Biochemist: This site mixes exposed hydrophobic side chains with charged and polar ones, so a binder has to cover a greasy surface without stranding the groups that need water or a partner. The target is the ribosomal protein S18 acetylase RimI-like enzyme from Bacteroidota, and the binder is a helical miniprotein of 70 residues.

The target sequence is: MNIRKATPDDIIPLSVLFDAYRVFYKKKSDPEAAQNFLKERITQNDSEILVCETAEGILVGFTQLYPLFSSRRMQKLWLLNDLFVDQEYRGQGLSIQLIDRAKQLVGDTNACGMYLETEKSNFIGNALYPRAGFTHNANSNFYEWNASNY

The starting binder is: SEEAERIWQRIMQILQELADFFERYDSPEAQEIYERLIGAAAKWIDGKISEETFLEELSALIEEARRLEQ

The two are predicted to dock like this:
């Protein structure tokens, strides 16, 4: 397995994984929208996407990180927003390998760390992230405001 | 494969049922089931157990949860 940064040449095969990821989370399949979204992220440099590639060049997993900042630390921070491994490649430690590569990105960008959020019922994710070195923050509230209601 | 997909679909079904159980039942017994669930998931993530063995462990957990709700 080779874990590397995505390039524009990856947009089409990566869009297949991204569409599958969205369907996994109960969204309607829309491959064209997935491709356009990823193209915009890569060309605008709005995110860093790491991919897991087989020896045959097949993309079998990805993670997408969005840049943030910590005002209190005056340092860059990364949001680990997406993590997905193809169903046939799960249970092989690939998600941990993707996270380990993301830690390298944190170091390479002189950021202070990574942050993520996941549902309490995401038991697989909640087993994964502490093993990957994340610390659970039970002391914070998460609040949302949705513009569509306005 | 078709068999692997059936196993995965069953895993997801059990995980949803356990999520519903934890919303209804907050006790030391439920906490033990939760810890064993997390432990089984960790073993599967690490490749220490197969997807089939993971399903077997989850099946035991949901049976215990059902008995607690009697």
């Amino acid at each position: 397995m080779n874990i590397r940064k995505a390039t524009p040449d990856d947009i089409i095969p990566l869009s297949v994984l991204f569409d599958a990821y969205r369907v996994f989370y109960k969204k309607k399949s829309d491959p064209e929208a997935a491709q356009n979204f990823l193209k915009e992220r890569i060309t605008q440099n709005d995110s860093e996407i790491l991919v897991c590639e087989t020896a045959e060049g097949i993309l079998v997993g990805f993670t997408q990180l969005y840049p943030l900042f910590s005002s209190r630390r005056m340092q860059k921070l990364w949001l680990l927003n997406d993590l997905f491994v193809d169903q046939e490649y799960r249970g092989q430690g690939l998600s941990i390998q993707l996270i380990d590569r993301a830690k390298q990105l944190v170091g390479d960008t002189n950021a202070c760390g990574m942050y993520l959020e996941t549902e309490k019922s995401n038991f697989i994710g909640n087993a994964l992230y502490p093993r990957a070195g994340f610390t659970h923050n039970a002391n914070s509230n998460f609040y949302e405001w949705n513009a569509s209601n306005y | 494969s078709e068999e692997a997909e059936r196993i995965w679909q069953r895993i997801m079904q059990i995980l949803q049922e356990l999520a519903d159980f934890f919303e209804r039942y907050d006790s030391p017994e439920a906490q033990e089931i939760y810890e064993r669930l997390i432990g089984a998931a960790a073993k599967w993530i690490d490749g220490k157990i197969s997807e089939e063995t993971f399903l077997e462990e989850l099946s035991a957990l949901i049976e215990e949860a059902r008995r607690l709700e009697q």

Structural biologist: Every structure and binding effect we discuss is a model prediction, and none is an experimental finding. Each mutation is made in the binder and judged against the working design, meaning the best one so far.

Biochemist: What does W to A at position 44, in the second helix, do?

Structural biologist: Predicted binding is reduced. The tryptophan lies against target R90, G91 and I124, whereas alanine only grazes G91. Binder W8 also loses target F24, and binder I45 loses target I96 and a backbone hydrogen bond to G93. The broad ring probably both covers the target loop and steadies its neighbors, and it stays.

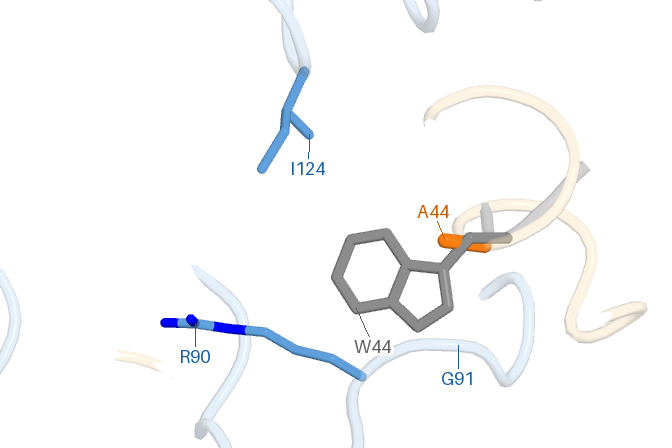
W to A at position 44, with the old side chain in gray, the new one in orange and target R90, G91 and I124 in blue. Here and below, any dashes link polar atoms that lie close in one sampled model; the text goes by what most predictions agree on, which may be fewer bonds.

Biochemist: And W to L at position 8, in the first helix?

Structural biologist: That design underperforms in silico. W8 spans target F24, Q87 and I124, but leucine reaches only Q87, and binder I45 parts from target I96. Leucine is still hydrophobic, so the likely shortfall is reach and surface area. W8 is kept.

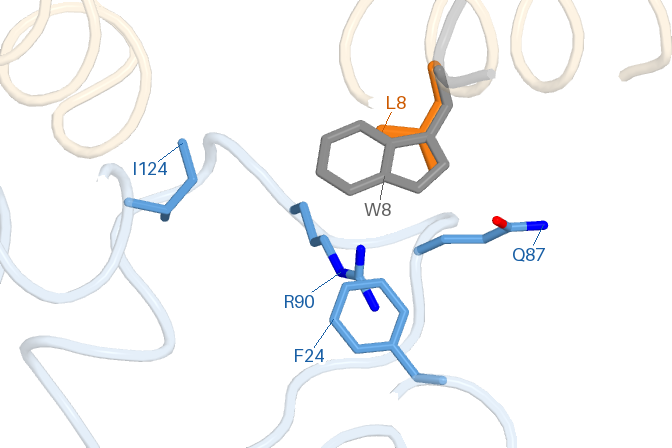
W to L at position 8, beside target F24, Q87, R90 and I124.

Biochemist: What about S to N at position 1, the amino terminus?

Structural biologist: Predicted binding is essentially unchanged. In this design, either small polar residue only brushes target E88, so there seems little to gain or lose in the exchange. Serine remains.

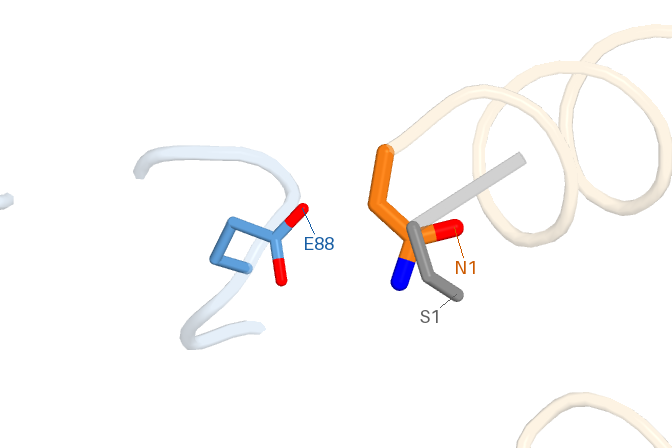
S to N at position 1, near target E88.

Biochemist: How does I to F at position 45, in the second helix, fare?

Structural biologist: It is computed to be strongly unfavorable. Isoleucine nestles among target I96, I124, A127 and L128 while its backbone hydrogen-bonds to that of G93. With phenylalanine, the binder cannot be placed reliably, so I can't describe new contacts. A rigid ring may simply be too bulky for that hollow, and I45 stays.

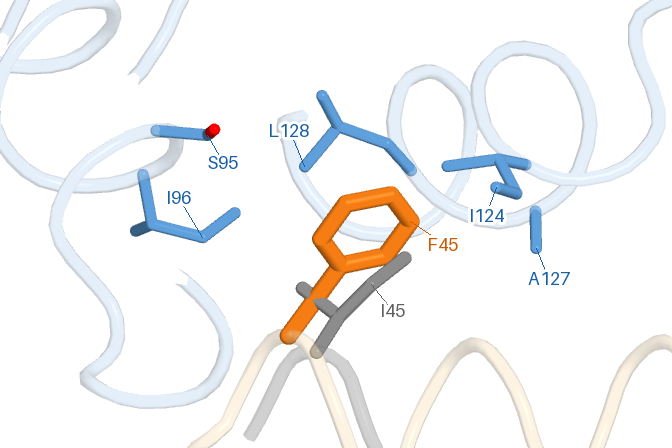
I to F at position 45, with target S95, I96, I124, A127 and L128.

Biochemist: Back in the first helix, what comes of F to I at position 22?

Structural biologist: The modelled interaction gets weaker, so F22 is retained. Both residues touch target F123, although binder I45 loses target I124 in the mutant. Isoleucine branches right beside the backbone, and that shape might shift how the helices sit, but the contacts don't establish it.

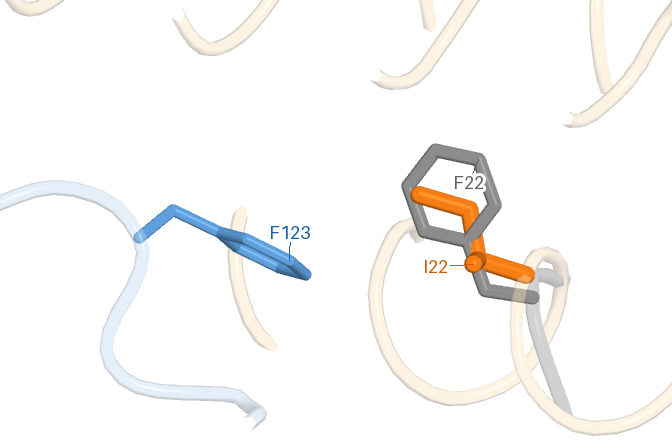
F to I at position 22, next to target F123.

Biochemist: Take I to M at position 38, in the second helix.

Structural biologist: Predicted binding is improved, and M38 enters the working design. Both side chains rest on target F123 and A127, so the contacts alone don't explain the gain. Methionine is longer, unbranched and more flexible, which may let it fit the same hydrophobic surface more comfortably.

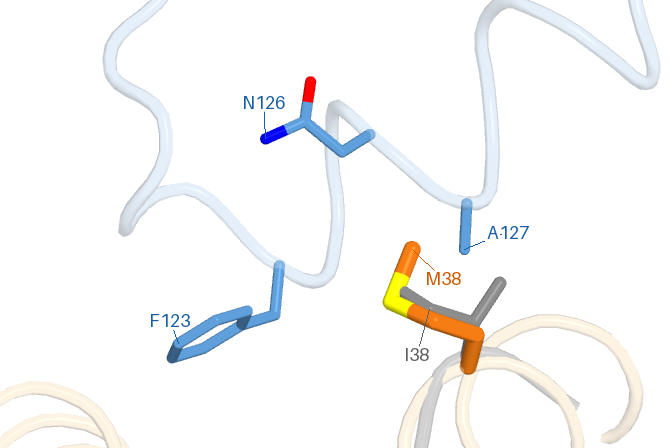
I to M at position 38, with target F123, N126 and A127.

Biochemist: One turn along, what does A to V at position 41 give?

Structural biologist: It performs about the same in silico. Alanine scarcely reaches target A127, while valine meets both I124 and A127, and binder M12 picks up target F24. However, binder I45 loses target I96, I124 and the backbone bond to G93. The extra bulk seems to trade one set of contacts for another, and A41 stays.

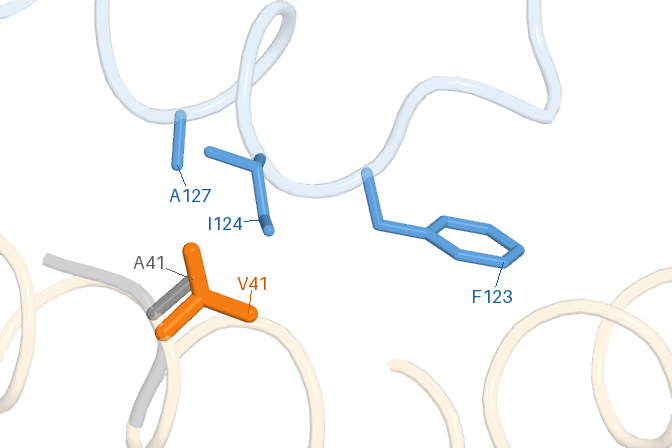
A to V at position 41, with target F123, I124 and A127.

Biochemist: And I to V at position 33, earlier in that helix?

Structural biologist: The modelled interaction holds about level. Neither residue has a lasting contact with the target, and trimming one carbon there appears to be tolerated. The working design keeps I33.

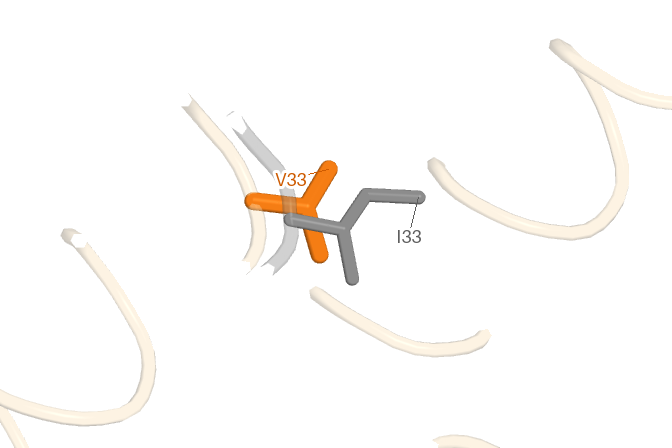
I to V at position 33, with no target residue near enough to draw.

Biochemist: What happens with A to M at position 4, near the start of the first helix?

Structural biologist: This outperforms the working design in silico, so M4 is carried forward with M38. Alanine offers a backbone hydrogen bond to target Q87; methionine instead lies along Q87 and E88. Binder M12 gains target F24 as W8 gives it up, W44 loses target I124, and I45 loses its bond to target G93. Even polar residues have methylene groups to cover, and that new packing plausibly helps outweigh the losses.

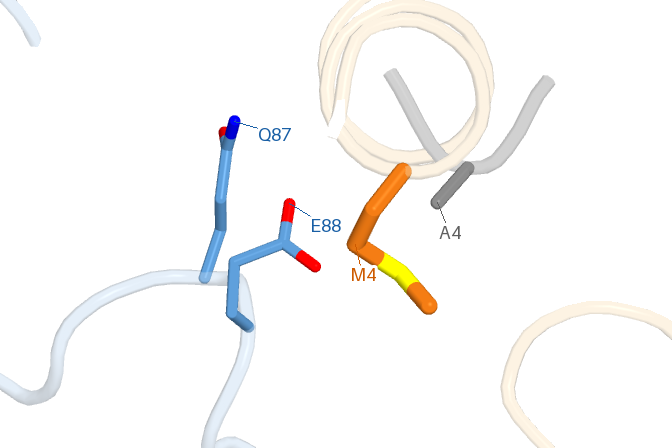
A to M at position 4, beside target Q87 and E88.

Biochemist: How about F to H at position 22?

Structural biologist: It is computed to be unfavorable and is not kept. Phenylalanine sits against target F123, which histidine hardly reaches, and binder M4 slips off target Q87. A smaller, more polar ring is probably a poorer cover for that hydrophobic side chain.

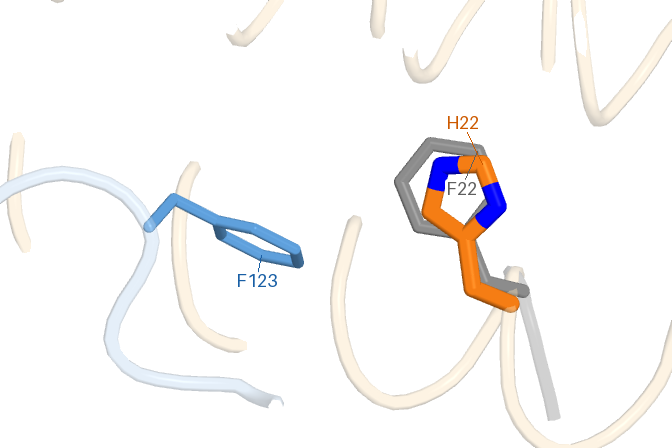
F to H at position 22, next to target F123.

Biochemist: What does M to F at position 38 do?

Structural biologist: Predicted binding is reduced. In the current working design, M38 touches target N126 as well as F123 and A127, while phenylalanine keeps only A127. Despite its size, the stiff ring apparently cannot follow the surface as the flexible chain does. M38 stays.

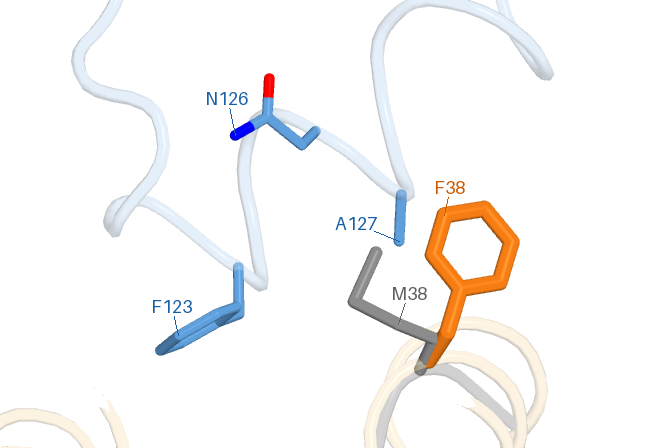
M to F at position 38, with target F123, N126 and A127.

Biochemist: And A to V at position 19, in the first helix?

Structural biologist: The modelled interaction gets much weaker. Alanine touches target F123, and valine adds S121. Elsewhere, binder W44 regains target I124 while M4 loses target Q87. Those exchanges don't account for so large a drop. My inference is that the helix passes very close to the target here, and valine crowds a space that suits a methyl group. Alanine is retained.

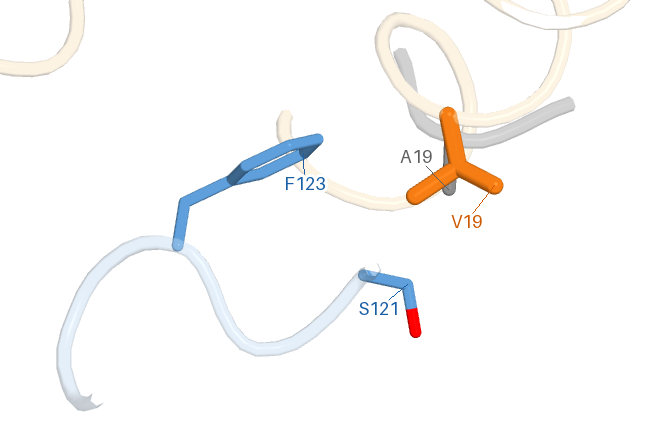
A to V at position 19, beside target S121 and F123.

Biochemist: What is the result of W to E at position 8?

Structural biologist: It underperforms badly in silico. W8 now lies against target Q87, R90 and I124, and glutamate swaps all that for a salt bridge to R90. Binder W44 and I45 recover target I124, and I45 its bond to target G93, but M4 loses target Q87. An ion pair must pay for shedding water and probably cannot replace the ring's coverage. As with leucine, the position seems to need breadth, so W8 remains.

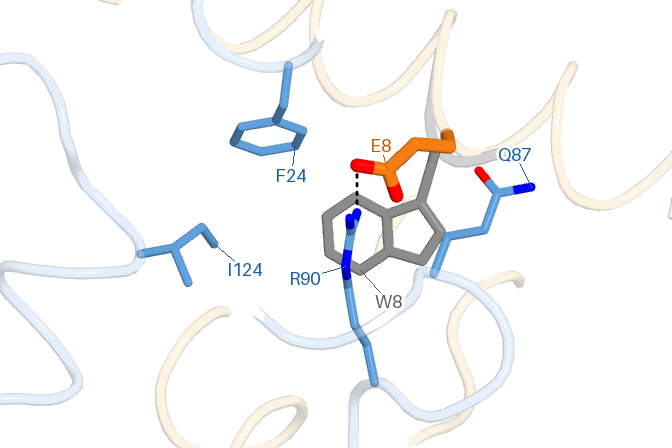
W to E at position 8, with target F24, Q87, R90 and I124.

Biochemist: How does L to I at position 37, in the second helix, compare?

Structural biologist: The mutation is computed to be unfavorable, and leucine stays. Both isomers contact target F123, and the only loss is a distant one, between binder M4 and target Q87. That leaves the cause unclear, though branching nearer the backbone could disturb the fit or the helix.

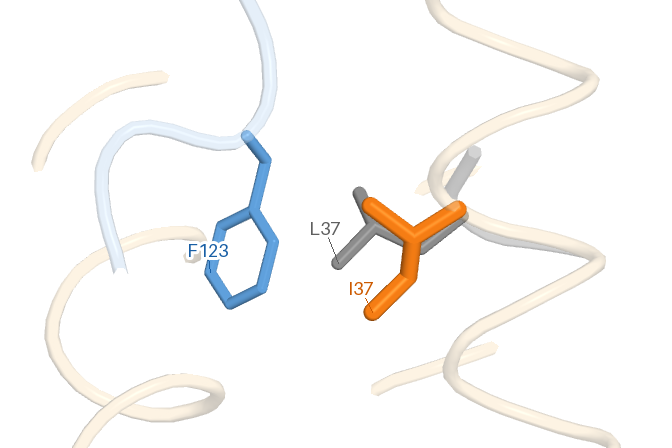
L to I at position 37, next to target F123.

Biochemist: What about M to V at position 38?

Structural biologist: Predicted binding is sharply reduced. Valine holds on to target A127 but loses F123 and N126, and binder W8 comes away from target Q87. Valine is probably too short. Taken with isoleucine and phenylalanine, this suggests a need for both length and flexibility, and methionine is kept.

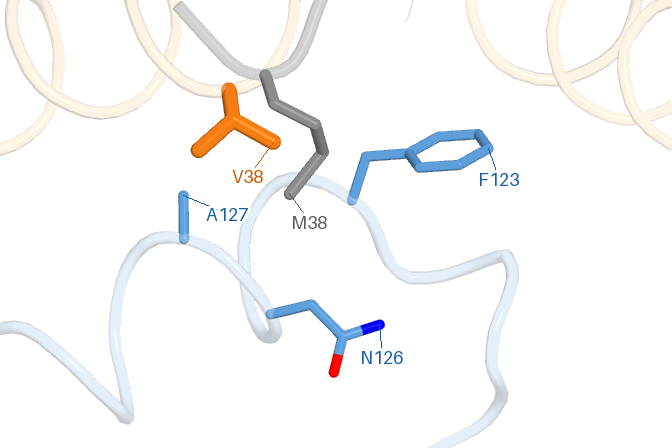
M to V at position 38, with target F123, N126 and A127.

Biochemist: E to K at position 5 reverses a charge in the first helix. What follows?

Structural biologist: Predicted binding is more or less unchanged. Either side chain leans on target Q87, which is neutral, so the contact presumably depends more on the carbon chain than on the charge at its tip. E5 stays in place.

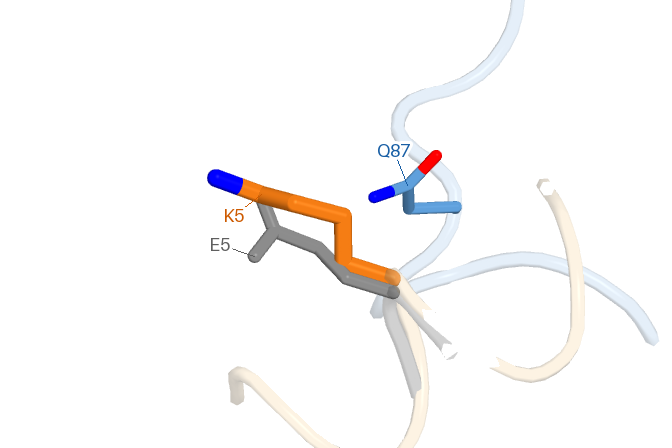
E to K at position 5, beside target Q87.

Biochemist: And S to R at position 1?

Structural biologist: That is computed to be highly unfavorable. In the present working design, S1 hydrogen-bonds to target E88 through both backbone and side chain. Arginine keeps only the backbone bond, while binder W44 regains target I124. Despite the opposite charges, no salt bridge appears, and losing the short hydroxyl bond is the likely cost. The earlier tolerance of asparagine comes from a design in which serine hardly engages E88. S1 is retained.

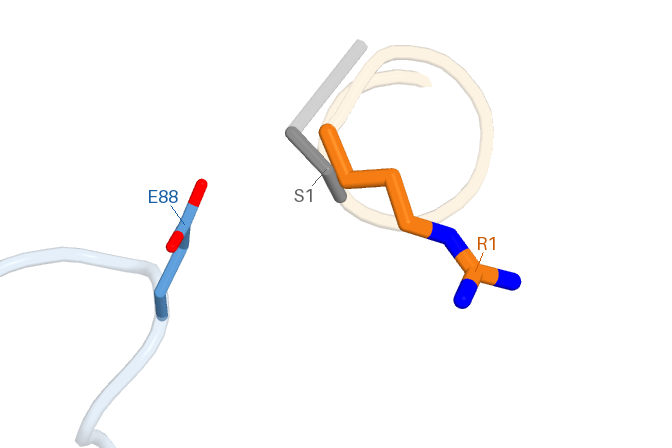
S to R at position 1, near target E88.

Biochemist: What does F to L at position 22 give?

Structural biologist: It roughly matches the working design in silico, so F22 stays. Leucine rests on target F123 as phenylalanine does, which suggests that an aromatic ring is optional. Set beside isoleucine and histidine, it points to a hydrophobic side chain that does not branch next to the backbone.

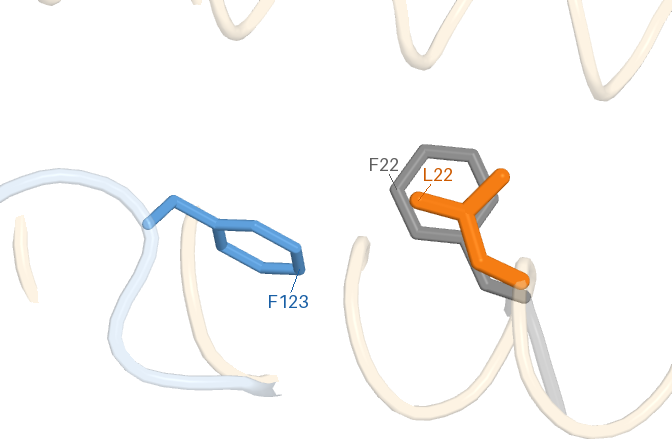
F to L at position 22, next to target F123.

Biochemist: How does S to D at position 1 fare?

Structural biologist: The modelled interaction gets far weaker, and serine remains. Aspartate preserves the backbone bond to target E88 but loses the side-chain bond and brings two negative charges together. Binder M4 also loses target Q87, though W44 regains target I124. Repulsion plausibly adds to the cost of the missing hydrogen bond.

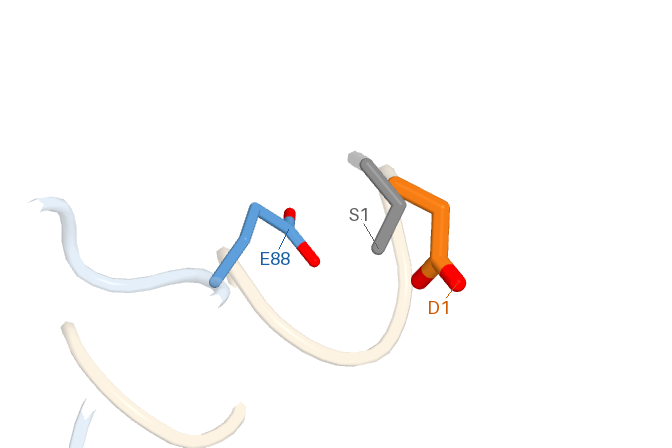
S to D at position 1, near target E88.

Biochemist: Which design comes out best overall?

Structural biologist: The one combining I to M at position 38 with A to M at position 4. Its predicted binding is greatly improved over the start, and its interface is modelled with confidence.

Its sequence is: SEEMERIWQRIMQILQELADFFERYDSPEAQEIYERLMGAAAKWIDGKISEETFLEELSALIEEARRLEQ

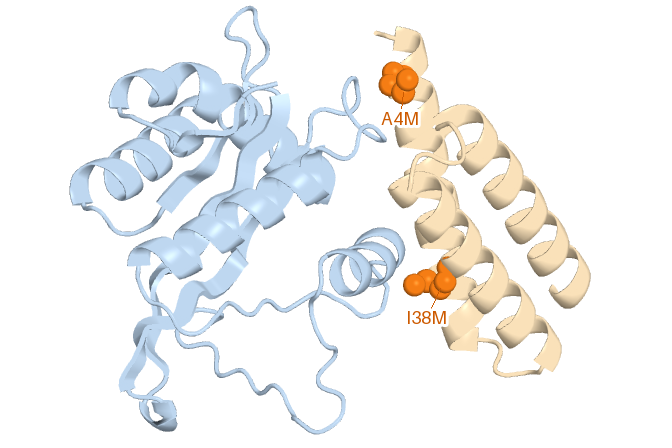
The whole final complex, with the target in pale blue, the binder in pale orange and the mutated side chains M4 and M38 as orange spheres.

Biochemist: So what does this target want from a binder?

Structural biologist: The predictions favor a closely fitted hydrophobic collar around target F123, formed by binder L15, A19, F22, Y34, L37 and M38. Among the variants tried, that means a small residue at 19, phenylalanine or leucine at 22, leucine at 37 and a long, flexible methionine at 38. Nearby, isoleucine at 45 suits target A127 and L128.

Along the target loop from Q87 to G91, they favor broad tryptophans at binder positions 8 and 44, methionine at 4, and a serine at 1 that can hydrogen-bond to target E88. Binder M12 covers target F24, F54 meets target I124 and D46 pairs with target R131, although these positions, like 15 and 34, are not tested by mutation.

The predictions argue against shrinking either tryptophan, adding bulk at 19 or 45, or placing side chains that branch beside the backbone at 22, 37 or 38. They also disfavor histidine at 22, a rigid ring at 38, and arginine or aspartate at 1. Positions 5, 33 and 41 accept the mutations tried, but around target F123, modelled binding appears to depend on a side chain's shape as much as on its hydrophobicity.